The target is a putative pterin-4-alpha-carbinolamine dehydratase from a Xanthomonadales bacterium.

Target sequence: MTELAKMHCQARQGEADRLPKSETHRWLAELPRWELSADGHSIVRNFKFPDFLTAVAFVNVLAAMAEAENHHPDLELGYGRCSVHFNTHDVGGLSLNDFICASKTDALYAASGADRE

Starting nanobody, numbered sequentially along the chain: EVQLVESGGGLVQPGGSLRLSCAASGFDLGISFMSWVRQAPGKGLEWVSYIVDVIGLTNYADSVKGRFTISRDNSKNTLYLQMNSLRAEDTASYYCARGFLPGSPGAVWGQGTLVTVSS

Predicted complex (target, then binder):
């Protein structure tokens, strides 16, 4: 987690930058709270918060991280929750960028203090 | 015990510089959402800057962008705000804070340090 969270996203395109299934599963082992989508093309984690405003604050800081990395998630936001989806459209699946940004998202959630009871 | 103690405030002329310090104890500042927030006399709270050092993320309010720099020293568990090109409107009590929102679970505030920018 810490190692990935310190890396930076790079431009990705084509099959050369798409992660094979074996590499995908190796990186997922580093991110145990993230799940692979049924089609294998995205990774998802659901985050919990005490209220809606805290979830919105998380999304705003997550957006700043995504802009800095030029790699953006799809989000589902509701009261006390946010589902964060990463994939890399330009490779037709997952690239290392998805795991880098997932790791940064985990660090952000931990930094927020929202992951305690 | 979790504490934040600010220092480095004072009287400075317009165009001058100050460096504020915030000593953190009881937690690791480098993996936390840390911010500077200010309150001008008789006014509400205004966020100034935040840092999430572990992921290399910093941000600034438009009013201070280019003049203020947030940073930290892991060996001293201390947060800094370097304030350059100070203006009268920067006059405020400056607070160091942990957490996204005031009053959120786990939020911690210091007692503040006063910065006065005056001729």
């Amino acid at each position: 987690m810490t190692e990935l969270a310190k890396m930076h996203c790079q431009a990705r395109q084509g099959e050369a930058d798409r992660l094979p299934k074996s590499e995908t599963h190796r990186w997922l082992a580093e991110l145990p709270r993230w799940e692979l989508s049924a089609d294998g093309h995205s990774i998802v984690r659901n985050f919990k918060f005490p209220d809606f405003l805290t979830a919105v604050a998380f999304v705003n800081v997550l957006a700043a991280m995504a802009e800095a990395e030029n790699h953006h998630p799809d989000l589902e936001l509701g009261y006390g929750r946010c589902s964060v989806h990463f994939n890399t459209h330009d490779v037709g699946g997952l690239s290392l960028n998805d795991f880098i940004c997932a790791s940064k998202t985990d660090a952000l959630y931990a930094a927020s203090g929202a992951d305690r009871e | 015990e979790v504490q934040l103690v600010e220092s480095g405030g004072g009287l400075v002329q317009p165009g001058g510089s100050l460096r504020l310090s915030c000593a953190a104890s009881g937690f690791d500042l480098g993996i936390s959402f840390m911010s500077w927030v200010r309150q001008a006399p008789g006014k509400g709270l205004e966020w100034v800057s935040y840092i999430v050092d572990v992921i290399g993320l910093t941000n600034y309010a438009d009013s201070v962008k280019g003049r203020f720099t947030i940073s930290r020293d892991n060996s001293k568990n201390t947060l800094y705000l370097q304030m350059n090109s100070l203006r009268a409107e920067d006059t405020a009590s400056y607070y160091c804070a942990r957490g996204f929102l005031p009053g959120s679970p786990g939020a911690v505030w210091g007692q503040g340090t006063l910065v006065t920018v005056s001729s």

Every structure and binding outcome described here was computed, not measured.

## Variant 1: S32W

Binder Ser32, in CDR1, only grazed target Ala111. After S32W, the binder was predicted to bind more loosely, and the starting design remained the incumbent. The variant had no reliable pose, so there were no contacts to explain the loss.

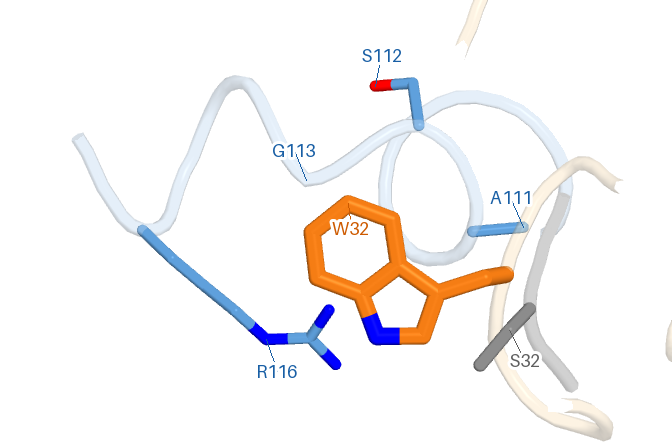
S32W beside target Ala111, Gly113 and Arg116, with the old side chain gray, the new one orange and target residues blue. Each close-up shows one of several predicted models, with close polar atoms joined by dashes; some don't hold up in repeat predictions, and the text doesn't count them.

## Variant 2: L57P

Binder Leu57, in CDR2, packed against the target's helical Ala64 and Met65. Modelled binding was evaluated for L57P, which hurt it badly. No dependable pose emerged. Proline probably lacked leucine's reach and may also have distorted the backbone.

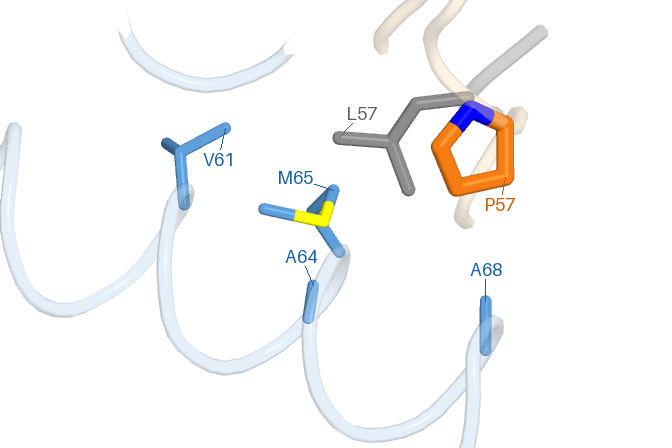
L57P laid onto the earlier design's pose, near target Val61, Ala64 and Met65.

## Variant 3: Y50V/G106P

Binder Tyr50, in CDR2, rested on target Val61, while Gly106 in CDR3 had no lasting contact. Given Y50V/G106P, expected binding was greatly diminished. The pose became uncertain. Valine may have left a gap over Val61, or proline may have strained CDR3; the two effects could not be separated.

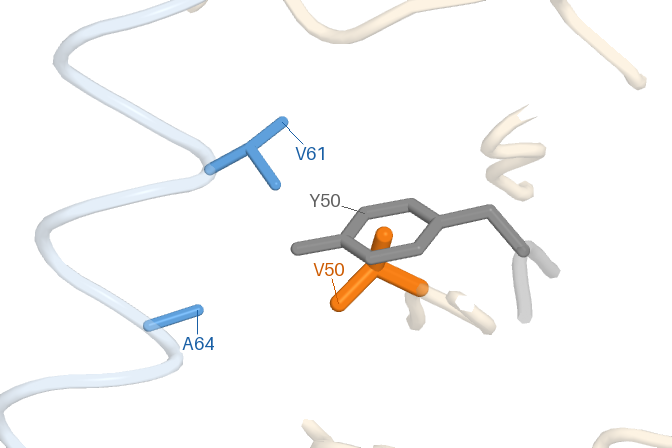
Y50V near target Val61 and Ala64.

## Variant 4: F33L/F100I

Binder Phe33, in CDR1, packed on target Val61 and Ala111 and shared a backbone hydrogen bond with Ala111. Phe100, in CDR3, lay against target Ala57, Phe58, Val61 and Ser112. After F33L/F100I, predicted binding was tighter, and the variant became the incumbent.

Leu33 kept Val61 and the hydrogen bond but stopped packing on Ala111. Ile100 kept its predecessor's partners and added a backbone hydrogen bond with Ser112. Binder Val54 also reached target Ala107, and binder Ile55 reached target Met65. Smaller hydrophobic side chains may have let the binder settle closer to the helices, though neither mutation could be credited alone.

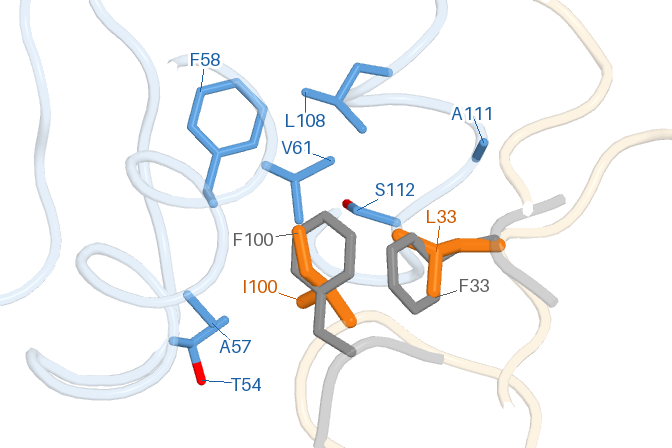
F33L/F100I against target Ala57, Phe58, Val61, Ala111 and Ser112.

## Variant 5: I31L/L57S

Binder Ile31, in CDR1, just brushed target Ala111, and Leu57 covered target Ala64 and Met65. Modelled binding was evaluated for I31L/L57S, which weakened it sharply. No trustworthy pose was found. A small polar serine on that nonpolar patch seemed the likelier cause, but it was not tested alone.

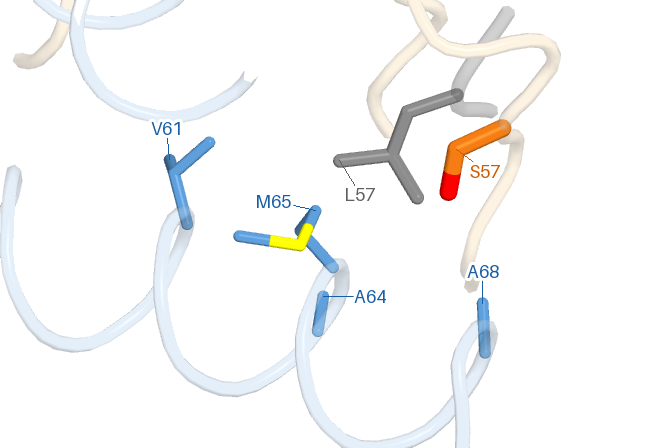
L57S near target Val61, Ala64 and Met65.

## Variant 6: S32W

In the F33L/F100I incumbent, binder Ser32 still made only marginal contact with target Ala111. Given S32W, expected binding was diminished, and the mutation was dropped. Trp32 packed on Gly113 in a target loop, but binder Val54 lost target Ala107. The new contact may have come at the expense of CDR2's seating.

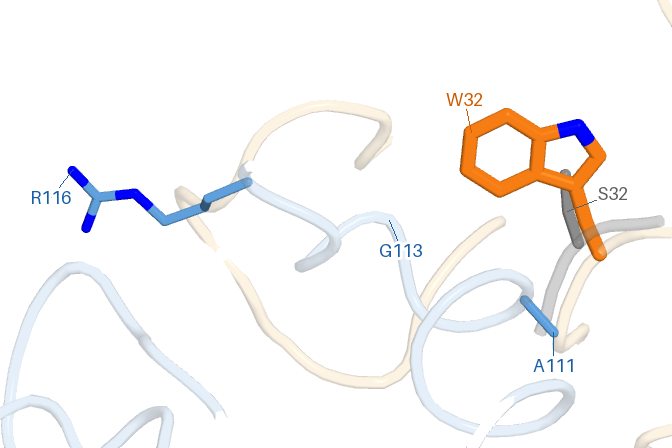
S32W near target Ala111, Gly113 and Arg116.

## Variant 7: I31E

Binder Ile31 sat at the edge of the interface, skimming target Ala111. After I31E, the binder was predicted to bind tighter, making this the incumbent. Glu31 touched Ala111 just as lightly, so contacts did not explain the gain. Its negative charge may have complemented nearby target Arg116, although no salt bridge appeared.

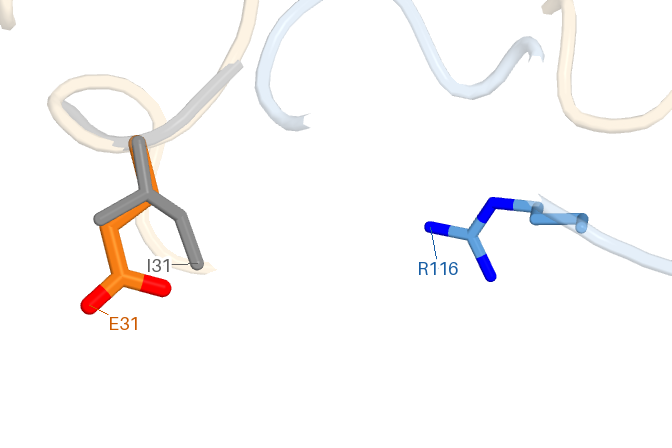
I31E near target Arg116.

## Variant 8: E31V/I55D

Binder Glu31 grazed target Ala111, while Ile55 in CDR2 packed against target Met65 and Lys104. Modelled binding was evaluated for E31V/I55D, which hurt it severely. The pose could not be placed reliably. Removing the favorable glutamate and putting a charge against methionine could each have contributed.

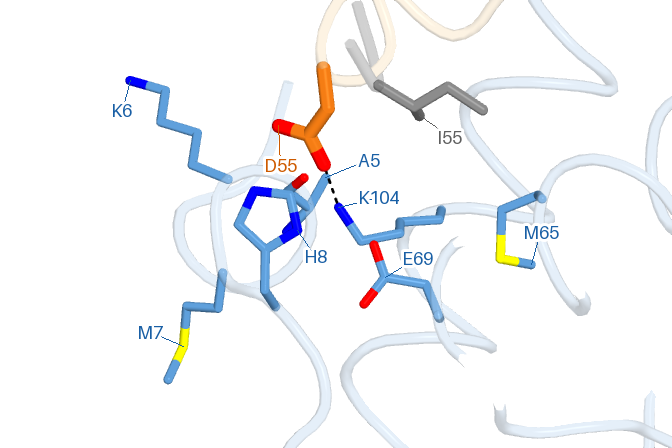
I55D near target Lys6, Met65, Glu69 and Lys104.

## Variant 9: R98K/L101Y

In the binder's CDR3, Arg98 had no persistent target contact, and Leu101 lay on the target's helical Leu53, Thr54 and Ala57. Given R98K/L101Y, expected binding was essentially unaltered, and the incumbent stayed. Lys98 likewise made no steady contact, and Tyr101 kept leucine's partners, though binder Ile100 lost target Val61. Position 101 apparently had room for a ring, with no net benefit in this pairing.

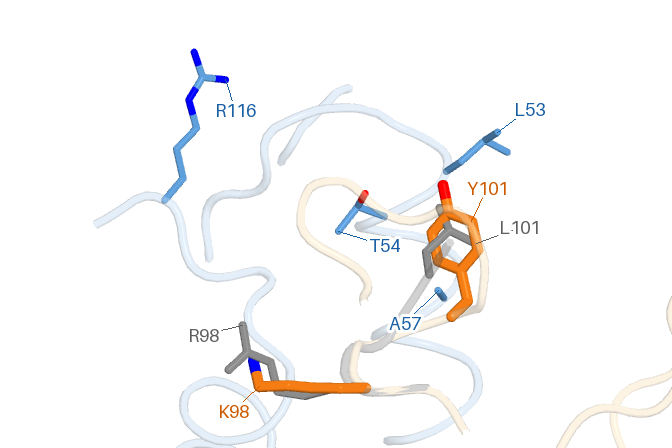
R98K/L101Y with target Leu53, Thr54, Ala57 and Arg116.

## Variant 10: G56D

Binder Gly56, in CDR2, had no stable contact with the target. After G56D, the binder was predicted to bind about as before, so the mutation was not kept. Asp56 formed a salt bridge with target Lys6, and binder Asp53 gained a backbone hydrogen bond to that lysine. The cost of shedding water or losing glycine's flexibility may have offset these bonds.

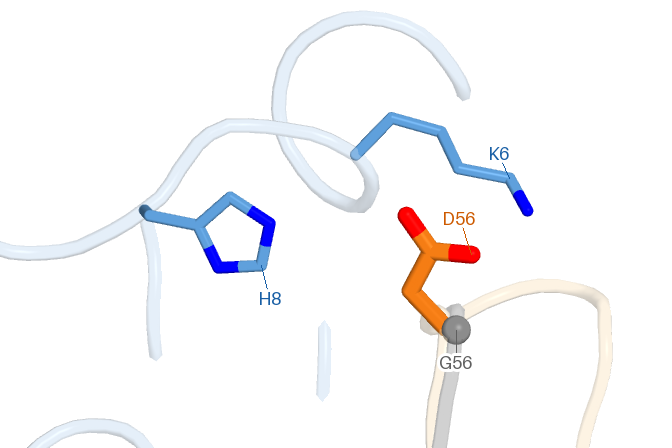
G56D near target Lys6 and His8.

## Variant 11: I55E

Binder Ile55 packed on target Met65 and Lys104. Modelled binding was evaluated for I55E, which reduced it drastically. No convincing pose remained. A neighboring lysine might seem to invite an acid, but much of its side chain is hydrocarbon. Together with I55D, this suggested that the site needed nonpolar packing more than an opposite charge.

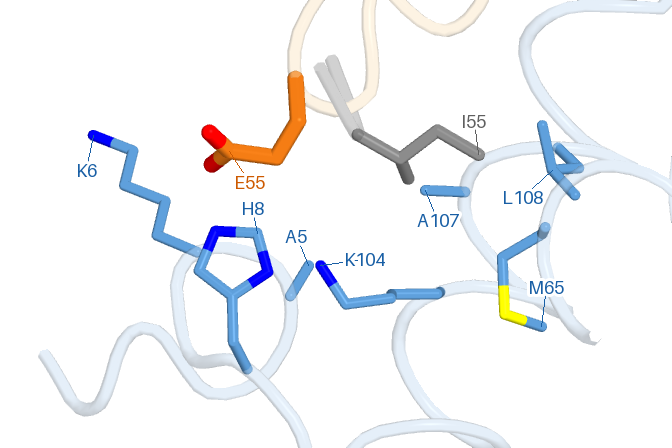
I55E near target Met65, Lys104, Ala107 and Leu108.

## Variant 12: R98I

Binder Arg98, at the base of CDR3, made no steady contact with the target. Given R98I, expected binding was greatly diminished. Ile98 only brushed target Arg116, which did not account for the loss. Since lysine had been tolerated in variant 9, a long, positively charged side chain here may have supported the shape of CDR3.

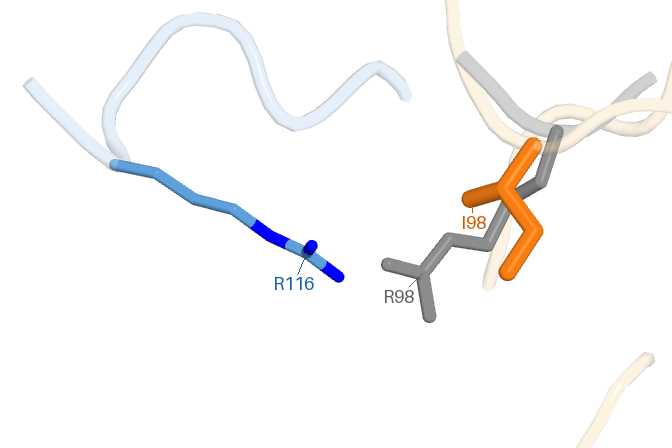
R98I near target Arg116.

## Variant 13: I55F/I100F

Binder Ile55 contacted target Met65 and Lys104, and Ile100 contacted target Ala57, Phe58, Val61 and Ser112. After I55F/I100F, predicted binding was far looser. The variant had no well-defined pose. Phe100 had been accommodated in the starting design, so crowding by Phe55 was a plausible cause, but the reversion at position 100 could have shared the blame.

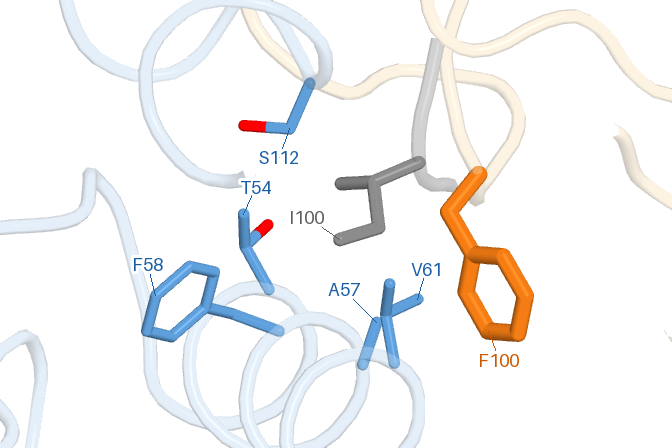
I100F near target Ala57, Phe58, Val61 and Ser112.

## Variant 14: S32W

Binder Ser32, now next to Glu31, still touched target Ala111 only lightly. Modelled binding was evaluated for S32W, which helped it, and the variant became the incumbent. Trp32 packed on both Gly113 and Arg116 of the target loop, and binder Val54 kept target Ala107.

An indole ring can lie flat against glycine and along an arginine side chain. The only sequence difference from variant 6 was Glu31, which may have helped position Arg116 or CDR1 for this contact.

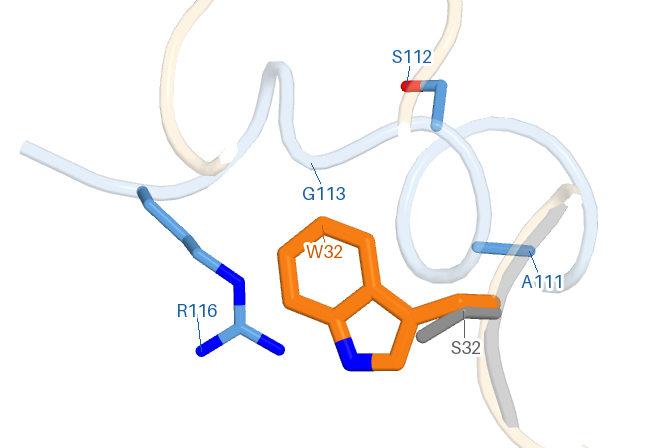
S32W beside target Ala111, Ser112, Gly113 and Arg116.

## Variant 15: I100R

In the new incumbent, binder Ile100 packed on target Ala57, Phe58 and Ser112. Given I100R, expected binding was diminished, and isoleucine was retained. Arg100 made a backbone hydrogen bond with Ser112 but packed on target Thr54 instead. Binder Leu101 traded target Leu53 for Val61, and binder Pro105 lost target Pro50. The long, charged side chain probably suited this largely nonpolar site poorly and displaced CDR3.

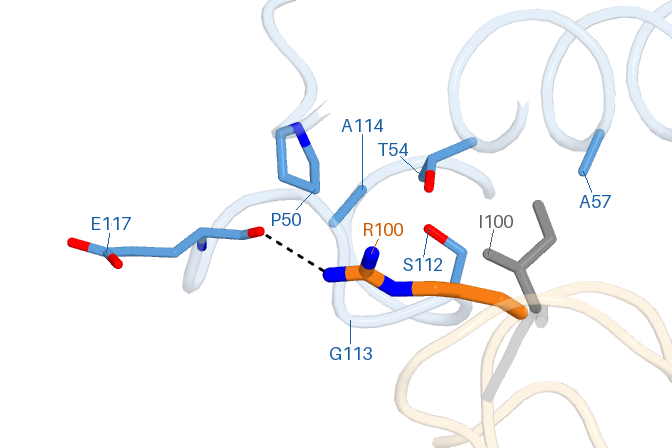
I100R near target Pro50, Thr54, Ala57 and Ser112.

## Variant 16: L57I

Binder Leu57 lay against target Ala64 and Met65. After L57I, predicted binding was about the same, and the incumbent stood. Ile57 kept both partners, and binder Ile55 picked up target Leu108. Set against the proline and serine variants, this suggested that hydrophobic bulk mattered more here than exact branching.

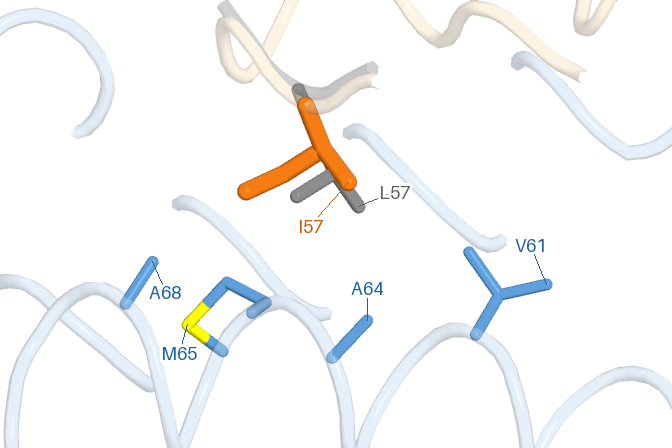
L57I near target Val61, Ala64 and Met65.

## The final design and the target's preferences

The best design was variant 14, carrying I31E/S32W/F33L/F100I. It was predicted to bind far better than the start, with a confidently modelled interface.

Final sequence: EVQLVESGGGLVQPGGSLRLSCAASGFDLGEWLMSWVRQAPGKGLEWVSYIVDVIGLTNYADSVKGRFTISRDNSKNTLYLQMNSLRAEDTASYYCARGILPGSPGAVWGQGTLVTVSS

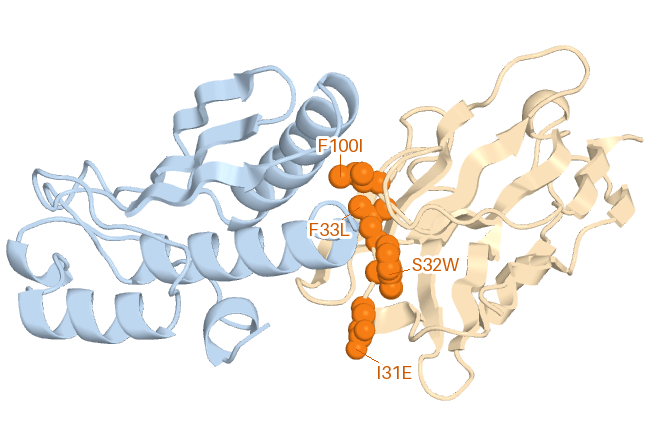
The final complex, with the target pale blue, the binder pale orange and side chains that differ from the start as orange spheres.

The predictions favored medium-sized aliphatic side chains against the target's helices. Binder Leu33 on target Val61 and Ile100 on Ala57, Phe58 and Ser112 together outperformed two phenylalanines. In CDR2, they favored isoleucine at 55 against Met65 and Lys104, and leucine or isoleucine at 57 against Ala64 and Met65. Binder Tyr50, Val52, Val54, Leu101 and Pro105 completed the surface, covering target Val61, Leu108, Ala107, Leu53 and Pro50, respectively. Tyrosine also appeared acceptable at 101.

At the edge, the predictions favored Glu31, with Trp32 against target Gly113 and Arg116; the tryptophan helped only once the glutamate was present. They also favored keeping a basic residue at binder position 98, whereas a salt bridge to target Lys6 brought no net gain.

The clearest things to avoid, by these predictions, were glutamate at 55, proline at 57, isoleucine at 98 and arginine at 100. Y50V, G106P, L57S, I55D and I55F were also suspect, though each was tried only alongside another mutation.